The starting design is an antibody Fv modelled against a bacterial ASCH domain-containing protein, with its long CDR-H3 lying across the target and loops from both chains alongside. Every structure and binding outcome here comes from computation, and none from measurement.

Target: MATFELTTHPLAFAHMEGGVKTVFVMPWSTPLSVMSSGDRIEFDDLGSISIGMVKRYPSLDELLEAEGFVNVVPEADDPDHAARLLRTSPGWNQTAERSNGVLAFRVRWAKRKA

Starting design: VH: QVQLQESGPGLVKPSETLSLTCTVSGGSISSGTSRWGWIRQPPGKGLEWIGSIYASGSTDYNPSLKSRVTISVDTSKNQFSLKMNSMTAADTAVYYCARNPEPDPGNLYYIGFKAFAYWGQGTLVTVSS VL: QSALTQPPSVSGAPGQRVAISCTGSSALIGAGSFVHWYQQLPRTAPKLLIYGSDQRASGVPDRFSGSQSGTSASLVITGLQPEDEADYFCQSYESSISLYVFGTGTKVTVL

Predicted structure:
Amino acid sequence: MATFELTTHPLAFAHMEGGVKTVFVMPWSTPLSVMSSGDRIEFDDLGSISIGMVKRYPSLDELLEAEGFVNVVPEADDPDHAARLLRTSPGWNQTAERSNGVLAFRVRWAKRKA
Amino acid sequence: QVQLQESGPGLVKPSETLSLTCTVSGGSISSGTSRWGWIRQPPGKGLEWIGSIYASGSTDYNPSLKSRVTISVDTSKNQFSLKMNSMTAADTAVYYCARNPEPDPGNLYYIGFKAFAYWGQGTLVTVSS
Amino acid sequence: QSALTQPPSVSGAPGQRVAISCTGSSALIGAGSFVHWYQQLPRTAPKLLIYGSDQRASGVPDRFSGSQSGTSASLVITGLQPEDEADYFCQSYESSISLYVFGTGTKVTVL
Repeated sequence: MATFELTTHPLAFAHMEGGVKTVFVMPWSTPLSVMSSGDRIEFDDLGSISIGMVKRYPSLDELLEAEGFVNVVPEADDPDHAARLLRTSPGWNQTAERSNGVLAFRVRWAKRKA
Repeated sequence: QVQLQESGPGLVKPSETLSLTCTVSGGSISSGTSRWGWIRQPPGKGLEWIGSIYASGSTDYNPSLKSRVTISVDTSKNQFSLKMNSMTAADTAVYYCARNPEPDPGNLYYIGFKAFAYWGQGTLVTVSS
Repeated sequence: QSALTQPPSVSGAPGQRVAISCTGSSALIGAGSFVHWYQQLPRTAPKLLIYGSDQRASGVPDRFSGSQSGTSASLVITGLQPEDEADYFCQSYESSISLYVFGTGTKVTVL
């Protein structure tokens, strides 16, 4: 089991904690490509999530269709809105997305830190 | 544009307490995504993380310094502070305040990294009798 | 104690390629770890160049790139310019003890 150390918005964590956001997404990168079932992501002082299945898609649009955009971005109105919210994130690497695709991390559970 | 500026005494006597303040402008210290840190660099040497404070008020400290370090925030002044007890000549360094990369306001799907994107100019603190 | 090791110095002529290694334990550079890179010009604060192992910070030229493999990370500067002469630090985070760790630093000299 590996633990990945990231930061996220408190409301995005709350959506994962509440079971509304069931898929966590990032552009492909070497460190993330080795993440597998049972690994964890620690989000600062917010809490942690456990990763179930990890799946790679050629594009964000394919990911959002296959996983269901509401499971990735529950507040989005449609898939194009979901994609804009993700792609405008400061951590989103569009070059990596175009060259190597995107990774979907299915959230098994979320646990808020005390 | 977020900007940080350190302030405090440049000279501290051995065994006394260092007190530094970082004033934040161009952004709010109480933003829920904000992470604030203190890092030091002895002259001609590398960087050492001292500790961080989160928007929640939670703190993390370098285990080697934890017994003598306190980091706090004053939201009314948009400032955060470092206190370090029992200063010695080995604590002579440039002290920097710093902040993590910030997502756009309202972006609920920001995924960030444990890095420091914004730095103050640094302030030299000399410990000398 | 936790350490990220870098060569003390590297050099290159203008236009050449230089690479700076950063090595550490699997707790610092390995599965689940990200490496960040900073440039420090003389008498200035560090500036974030690369974060998340391979992502350029805003305003950083394309000639800077980062990568990670195994327990090693690398910063590569192609098309070396005189203004690239600086100190470079890698940085990671050891989650088990909540510790930010900076590398030993590398001075890049442009010949």

H: and L: mark the binder's heavy and light chains, and unprefixed residues belong to the target. Numbering is sequential along each chain. CDR-H3 follows the target from Glu5 to His9, CDR-H2 meets Asp44 and Asp45, and CDR-L1 covers a hydrophobic patch around Phe4.

## Round 1: Two heavy loops

What happens with H:Tyr54 to Lys in CDR-H2, plus H:Asn107 to Ser and H:Ile111 to Asn in CDR-H3?

Prediction: Affinity decreases, and the complex cannot be modelled reliably. Originally, H:Tyr54 rests against Asp44 and Asp45, H:Asn107 hydrogen-bonds to the Leu85 backbone, and H:Ile111 contacts Phe24 and Met26. Polar asparagine probably suits that greasy pair poorly, though any of the substitutions could be responsible.

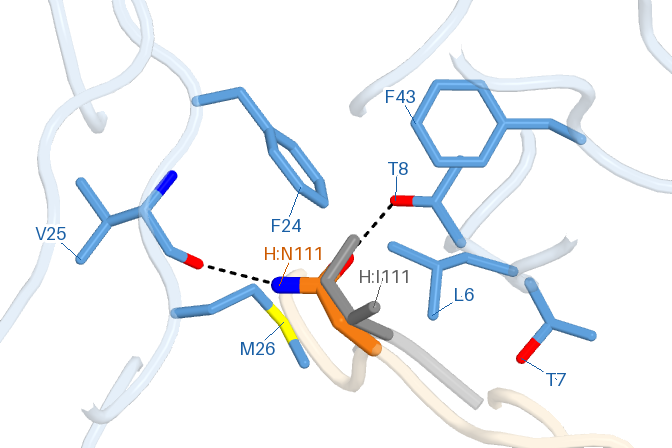
H:Ile111 to Asn near Phe24 and Met26, with the old side chain gray, the new orange and target residues blue. Here and below, any dashes link polar atoms that lie close in one sampled model; only those that persist from model to model count as bonds in the text.

## Round 2: Longer side chains

How do H:Ser58 to Arg in CDR-H2 and H:Leu108 to Met in CDR-H3 fare?

Prediction: Affinity stays about level, so neither is kept. Arginine preserves the Asp45 contact but approaches the similarly charged Lys113. Methionine retains leucine's contacts with His9 and Leu11 while losing Glu75.

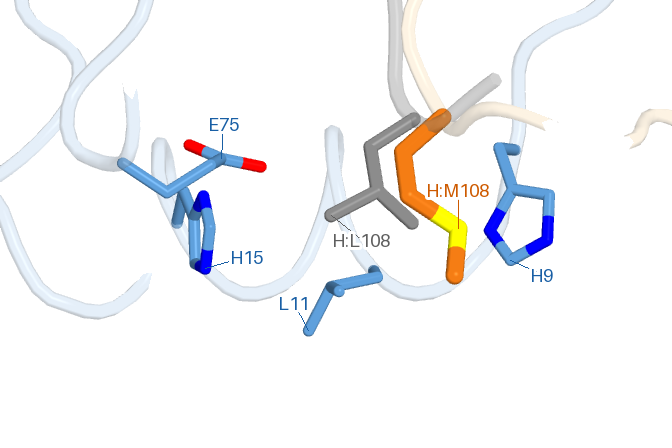
H:Leu108 to Met beside His9, Leu11 and Glu75.

## Round 3: Leucines

What follows from H:Phe113 to Leu in CDR-H3, with L:Gly32 to Leu and L:Phe34 to Leu in CDR-L1?

Prediction: Affinity decreases sharply, with no dependable placement of the binder. Both original rings touch Leu6, and L:Phe34 also covers Phe4, Pro31 and Leu32, while L:Gly32 only skims the target. Thinner hydrophobic packing or new bulk at the glycine could contribute.

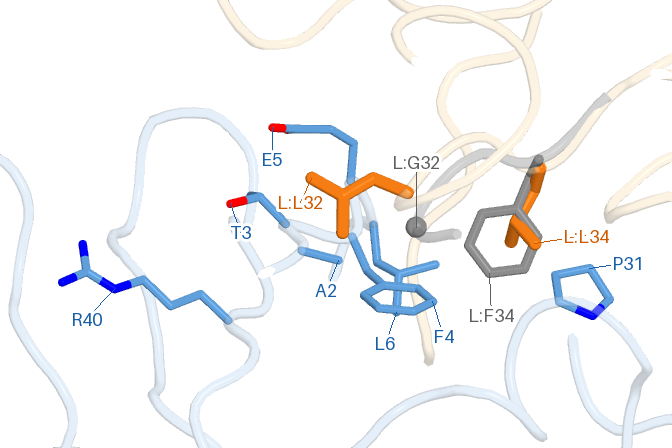
L:Phe34 to Leu and L:Gly32 to Leu, overlaid on the earlier pose near Phe4, Leu6 and Pro31.

## Round 4: An added methyl

Does L:Ser95 to Thr in CDR-L3 matter?

Prediction: Affinity is essentially unchanged, and serine stays. Both residues touch Glu5 and hydrogen-bond to it, consistent with their shared hydroxyl doing the same job.

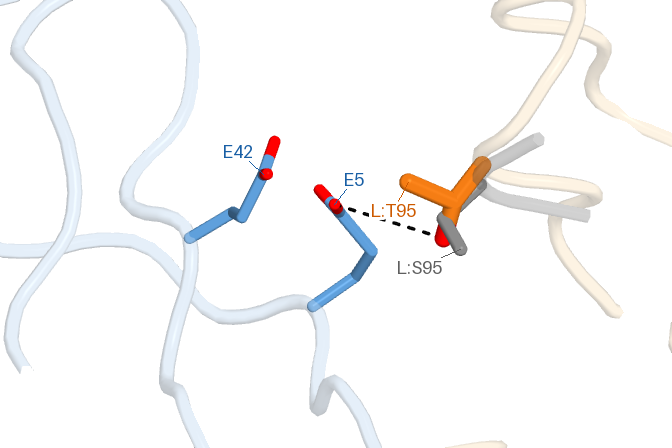
L:Ser95 to Thr beside Glu5 and Glu42.

## Round 5: Ring to amide

What does H:Tyr110 to Asn do in CDR-H3?

Prediction: Affinity decreases, and the binding arrangement becomes uncertain. Tyrosine lies against Thr8 and Pro90, and its backbone hydrogen-bonds to Thr8. Asparagine could offer the same backbone bond, so the loss probably reflects the missing ring.

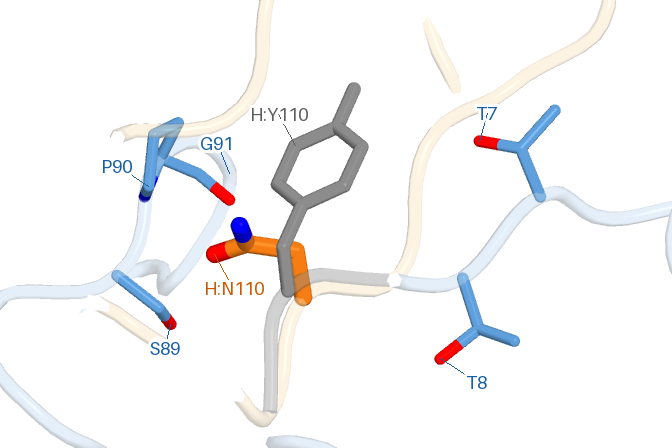
H:Tyr110 to Asn near Thr8, Ser89 and Pro90.

## Round 6: CDR-H3 and CDR-L3

What about pairing H:Pro101 to Gln with L:Leu99 to Ala?

Prediction: Affinity increases, and this variant replaces the start as the working design. Neither position contacts the target consistently before or after, and H:Pro103 loses its packing against Pro90. The contacts do not explain the gain.

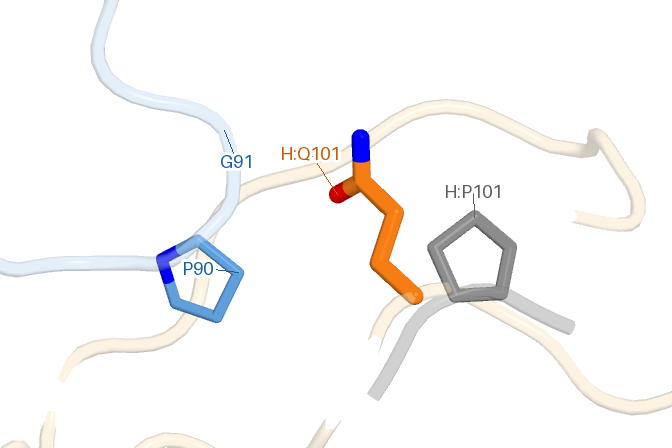
H:Pro101 to Gln near Pro90 and Gly91.

## Round 7: A framework position

How does the design respond to L:Tyr51 to Gln, just before CDR-L2?

Prediction: Affinity increases greatly, and the substitution is kept. Tyrosine only grazes Gly91, and glutamine only grazes Gly91 and Asn93. Nearby, however, L:Asp54 gains contact with Ser29 and a hydrogen bond to Thr30, while L:Gln55 trades its hydrogen bond to Asn93 for one to the Pro27 backbone. Removing the bulky ring may let CDR-L2 settle closer.

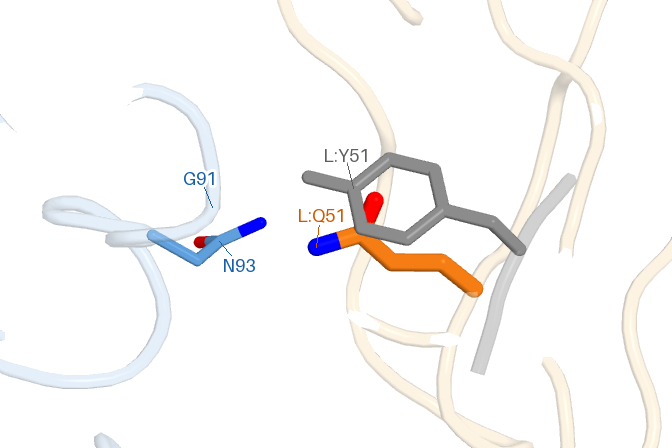
L:Tyr51 to Gln beside Gly91 and Asn93.

## Round 8: Smaller residues

What comes of H:Pro103 to Gly in CDR-H3 together with L:Phe34 to Leu?

Prediction: Affinity holds roughly steady, leaving the working design as it is. Glycine brushes Pro90 as proline does, and leucine keeps Phe4, Pro31 and Leu32 but loses Leu6. An aliphatic side chain thus seems tolerable here, suggesting that this leucine alone does not account for round 3.

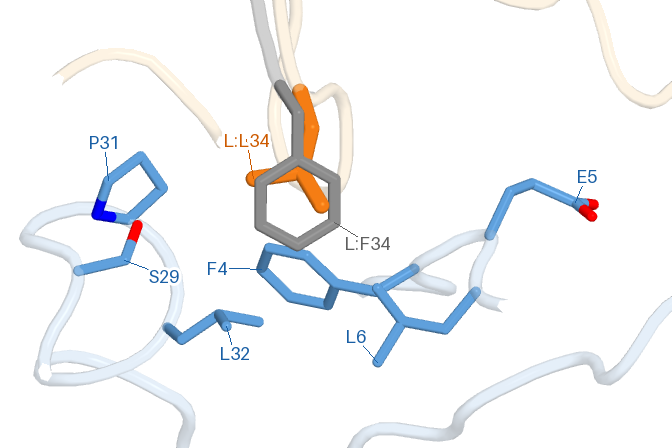
L:Phe34 to Leu among Phe4, Leu6, Pro31 and Leu32.

## Round 9: Glycines out and in

What if H:Gly32 to Arg in CDR-H1 accompanies H:Glu102 to Gly and H:Pro103 to Gly in CDR-H3?

Prediction: Affinity increases, and all three are carried forward. Each position touches the target only lightly, before and after. Elsewhere, H:Thr33 gains Pro10, H:Gln101 shifts from Pro90 to Gly91, and H:Tyr110 exchanges a backbone hydrogen bond with His9 for packing. A more flexible CDR-H3 may help its neighbours adjust, but no single substitution can take the credit.

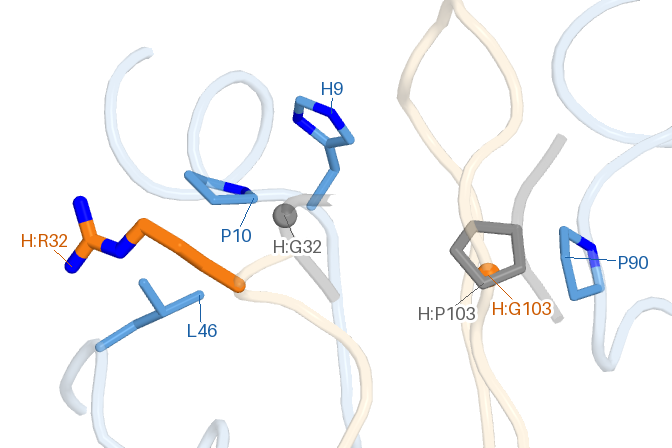
H:Gly32 to Arg and H:Pro103 to Gly with Pro10, Leu46 and Pro90.

## Round 10: Moving a lysine

What results from H:Gly112 to Lys and H:Lys114 to Met in CDR-H3, plus L:Gly32 to Val?

Prediction: There is a large decrease in affinity, and no trustworthy pose emerges. In the working design, H:Gly112 bonds backbone to backbone with Thr7, H:Lys114 forms salt bridges with Glu5 and Asp44, and L:Gly32 hardly reaches the target. A side chain at H:112 may obstruct that close approach, and methionine cannot pair with acids, but these effects are not separated.

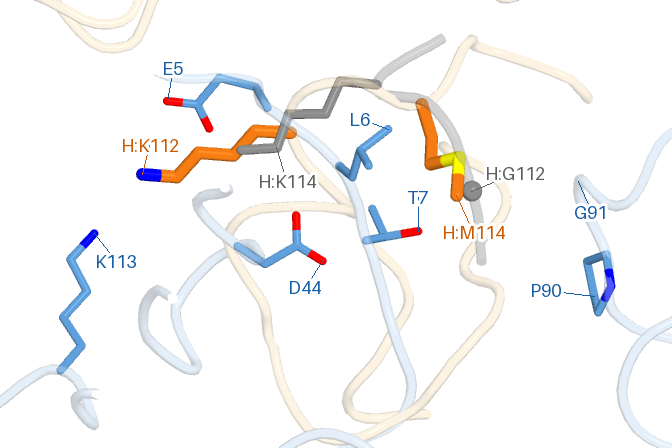
H:Lys114 to Met and H:Gly112 to Lys, overlaid on the earlier pose near Glu5, Thr7 and Asp44.

## Round 11: Another tyrosine

How does H:Tyr109 to Asn in CDR-H3 turn out?

Prediction: Affinity changes little, and tyrosine remains. The ring contacts Ala12, Lys21, Val73 and Glu75, with a hydrogen bond to His15. Asparagine keeps Val73 and hydrogen-bonds to Glu75, which may compensate. Extensive contact does not always make a residue essential.

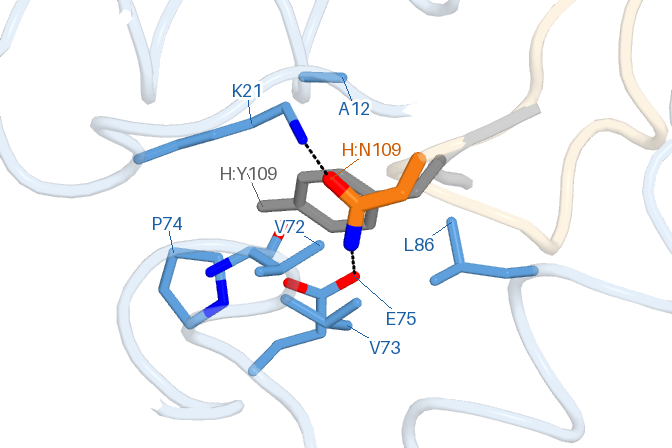
H:Tyr109 to Asn near Ala12, Lys21, Val73 and Glu75.

## Round 12: Amine to amide

What is the effect of H:Lys114 to Asn alone?

Prediction: Affinity decreases, so lysine stays. Asparagine hydrogen-bonds to Glu5, Asp44 and the Leu6 backbone, but the salt bridges disappear and H:Gly112 loses a hydrogen bond to Thr7. Neutral bonds appear to be an incomplete replacement for positive charge, which also fits round 10.

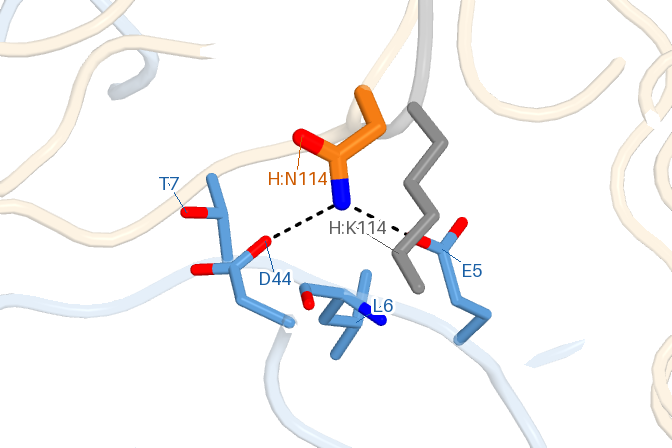
H:Lys114 to Asn beside Glu5, Leu6, Thr7 and Asp44.

## Round 13: Redistributing aromatics

Where do H:Tyr54 to Asn and L:Gly32 to Trp lead?

Prediction: The pair decreases affinity and is dropped. Asparagine hydrogen-bonds to Asp45 but gives up tyrosine's bond to Asp44 and its packing against both aspartates. Tryptophan leans on Ala2 and Phe4, which glycine scarcely reaches. Either the lost ring or the added bulk could be the cause.

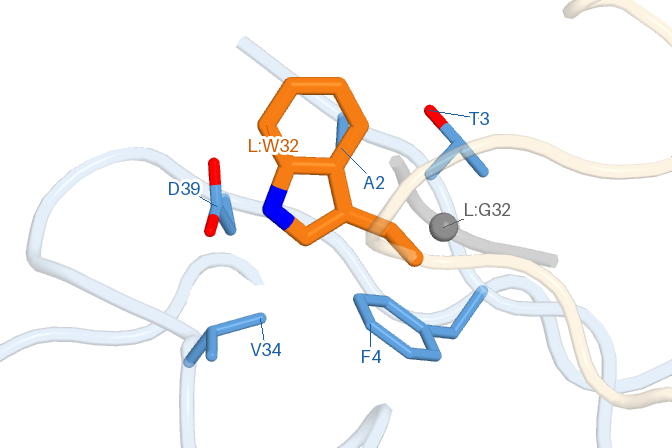
L:Gly32 to Trp near Ala2, Thr3 and Phe4.

## Round 14: Glycine and proline

What happens when CDR-H3 takes H:Gln101 to Gly and H:Leu108 to Pro?

Prediction: Affinity decreases, and the working design stands. Glycine loses glutamine's contact with Gly91, and H:Thr33 loses Pro10, although proline sits more firmly against His9 and Leu11 than leucine does. Both substitutions alter backbone freedom, so a change in loop shape is plausible.

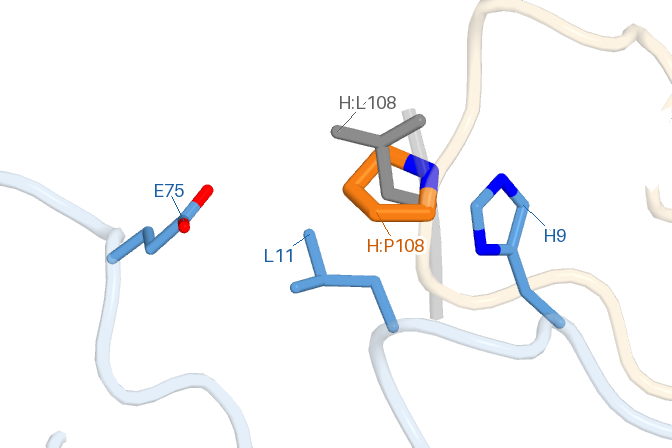
H:Leu108 to Pro beside His9, Leu11 and Glu75.

## What this target wants

The best design comes from round 9, with predicted affinity far above the start and a confidently modelled interface. It carries H:Gly32 to Arg, H:Pro101 to Gln, H:Glu102 to Gly, H:Pro103 to Gly, L:Tyr51 to Gln and L:Leu99 to Ala.

Final design: VH: QVQLQESGPGLVKPSETLSLTCTVSGGSISSRTSRWGWIRQPPGKGLEWIGSIYASGSTDYNPSLKSRVTISVDTSKNQFSLKMNSMTAADTAVYYCARNQGGDPGNLYYIGFKAFAYWGQGTLVTVSS VL: QSALTQPPSVSGAPGQRVAISCTGSSALIGAGSFVHWYQQLPRTAPKLLIQGSDQRASGVPDRFSGSQSGTSASLVITGLQPEDEADYFCQSYESSISAYVFGTGTKVTVL

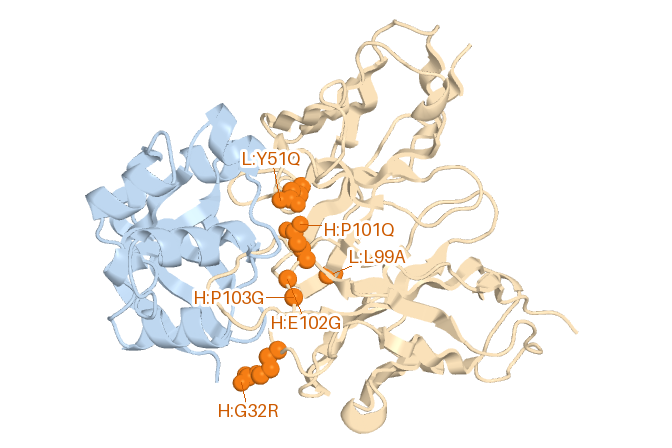
The final complex, with the target pale blue, the binder pale orange and side chains that differ from the start as orange spheres.

The predictions favor a positive charge at H:114 between Glu5 and Asp44, an aromatic ring at H:110 against Pro90, and glutamine over tyrosine at L:51, with polar CDR-L2 residues bonding along Pro27 to Thr30. Single substitutions support each of these choices.

Less directly, combined substitutions favor keeping glycine at H:112 against Thr7, tyrosine at H:54 beside Asp44 and Asp45, and hydrophobic side chains at H:111, H:113 and L:34 over Phe24, Met26, Leu6 and Phe4. They also favor glycines at H:102 and H:103 alongside arginine at H:32. H:109 and L:95 appear to tolerate the polar replacements tried.

The predictions argue against neutralizing H:114 or shrinking H:110 to a small amide. They also suggest caution with polarity at H:111 and bulk at H:112 or L:32, although those changes appear only in combination with others.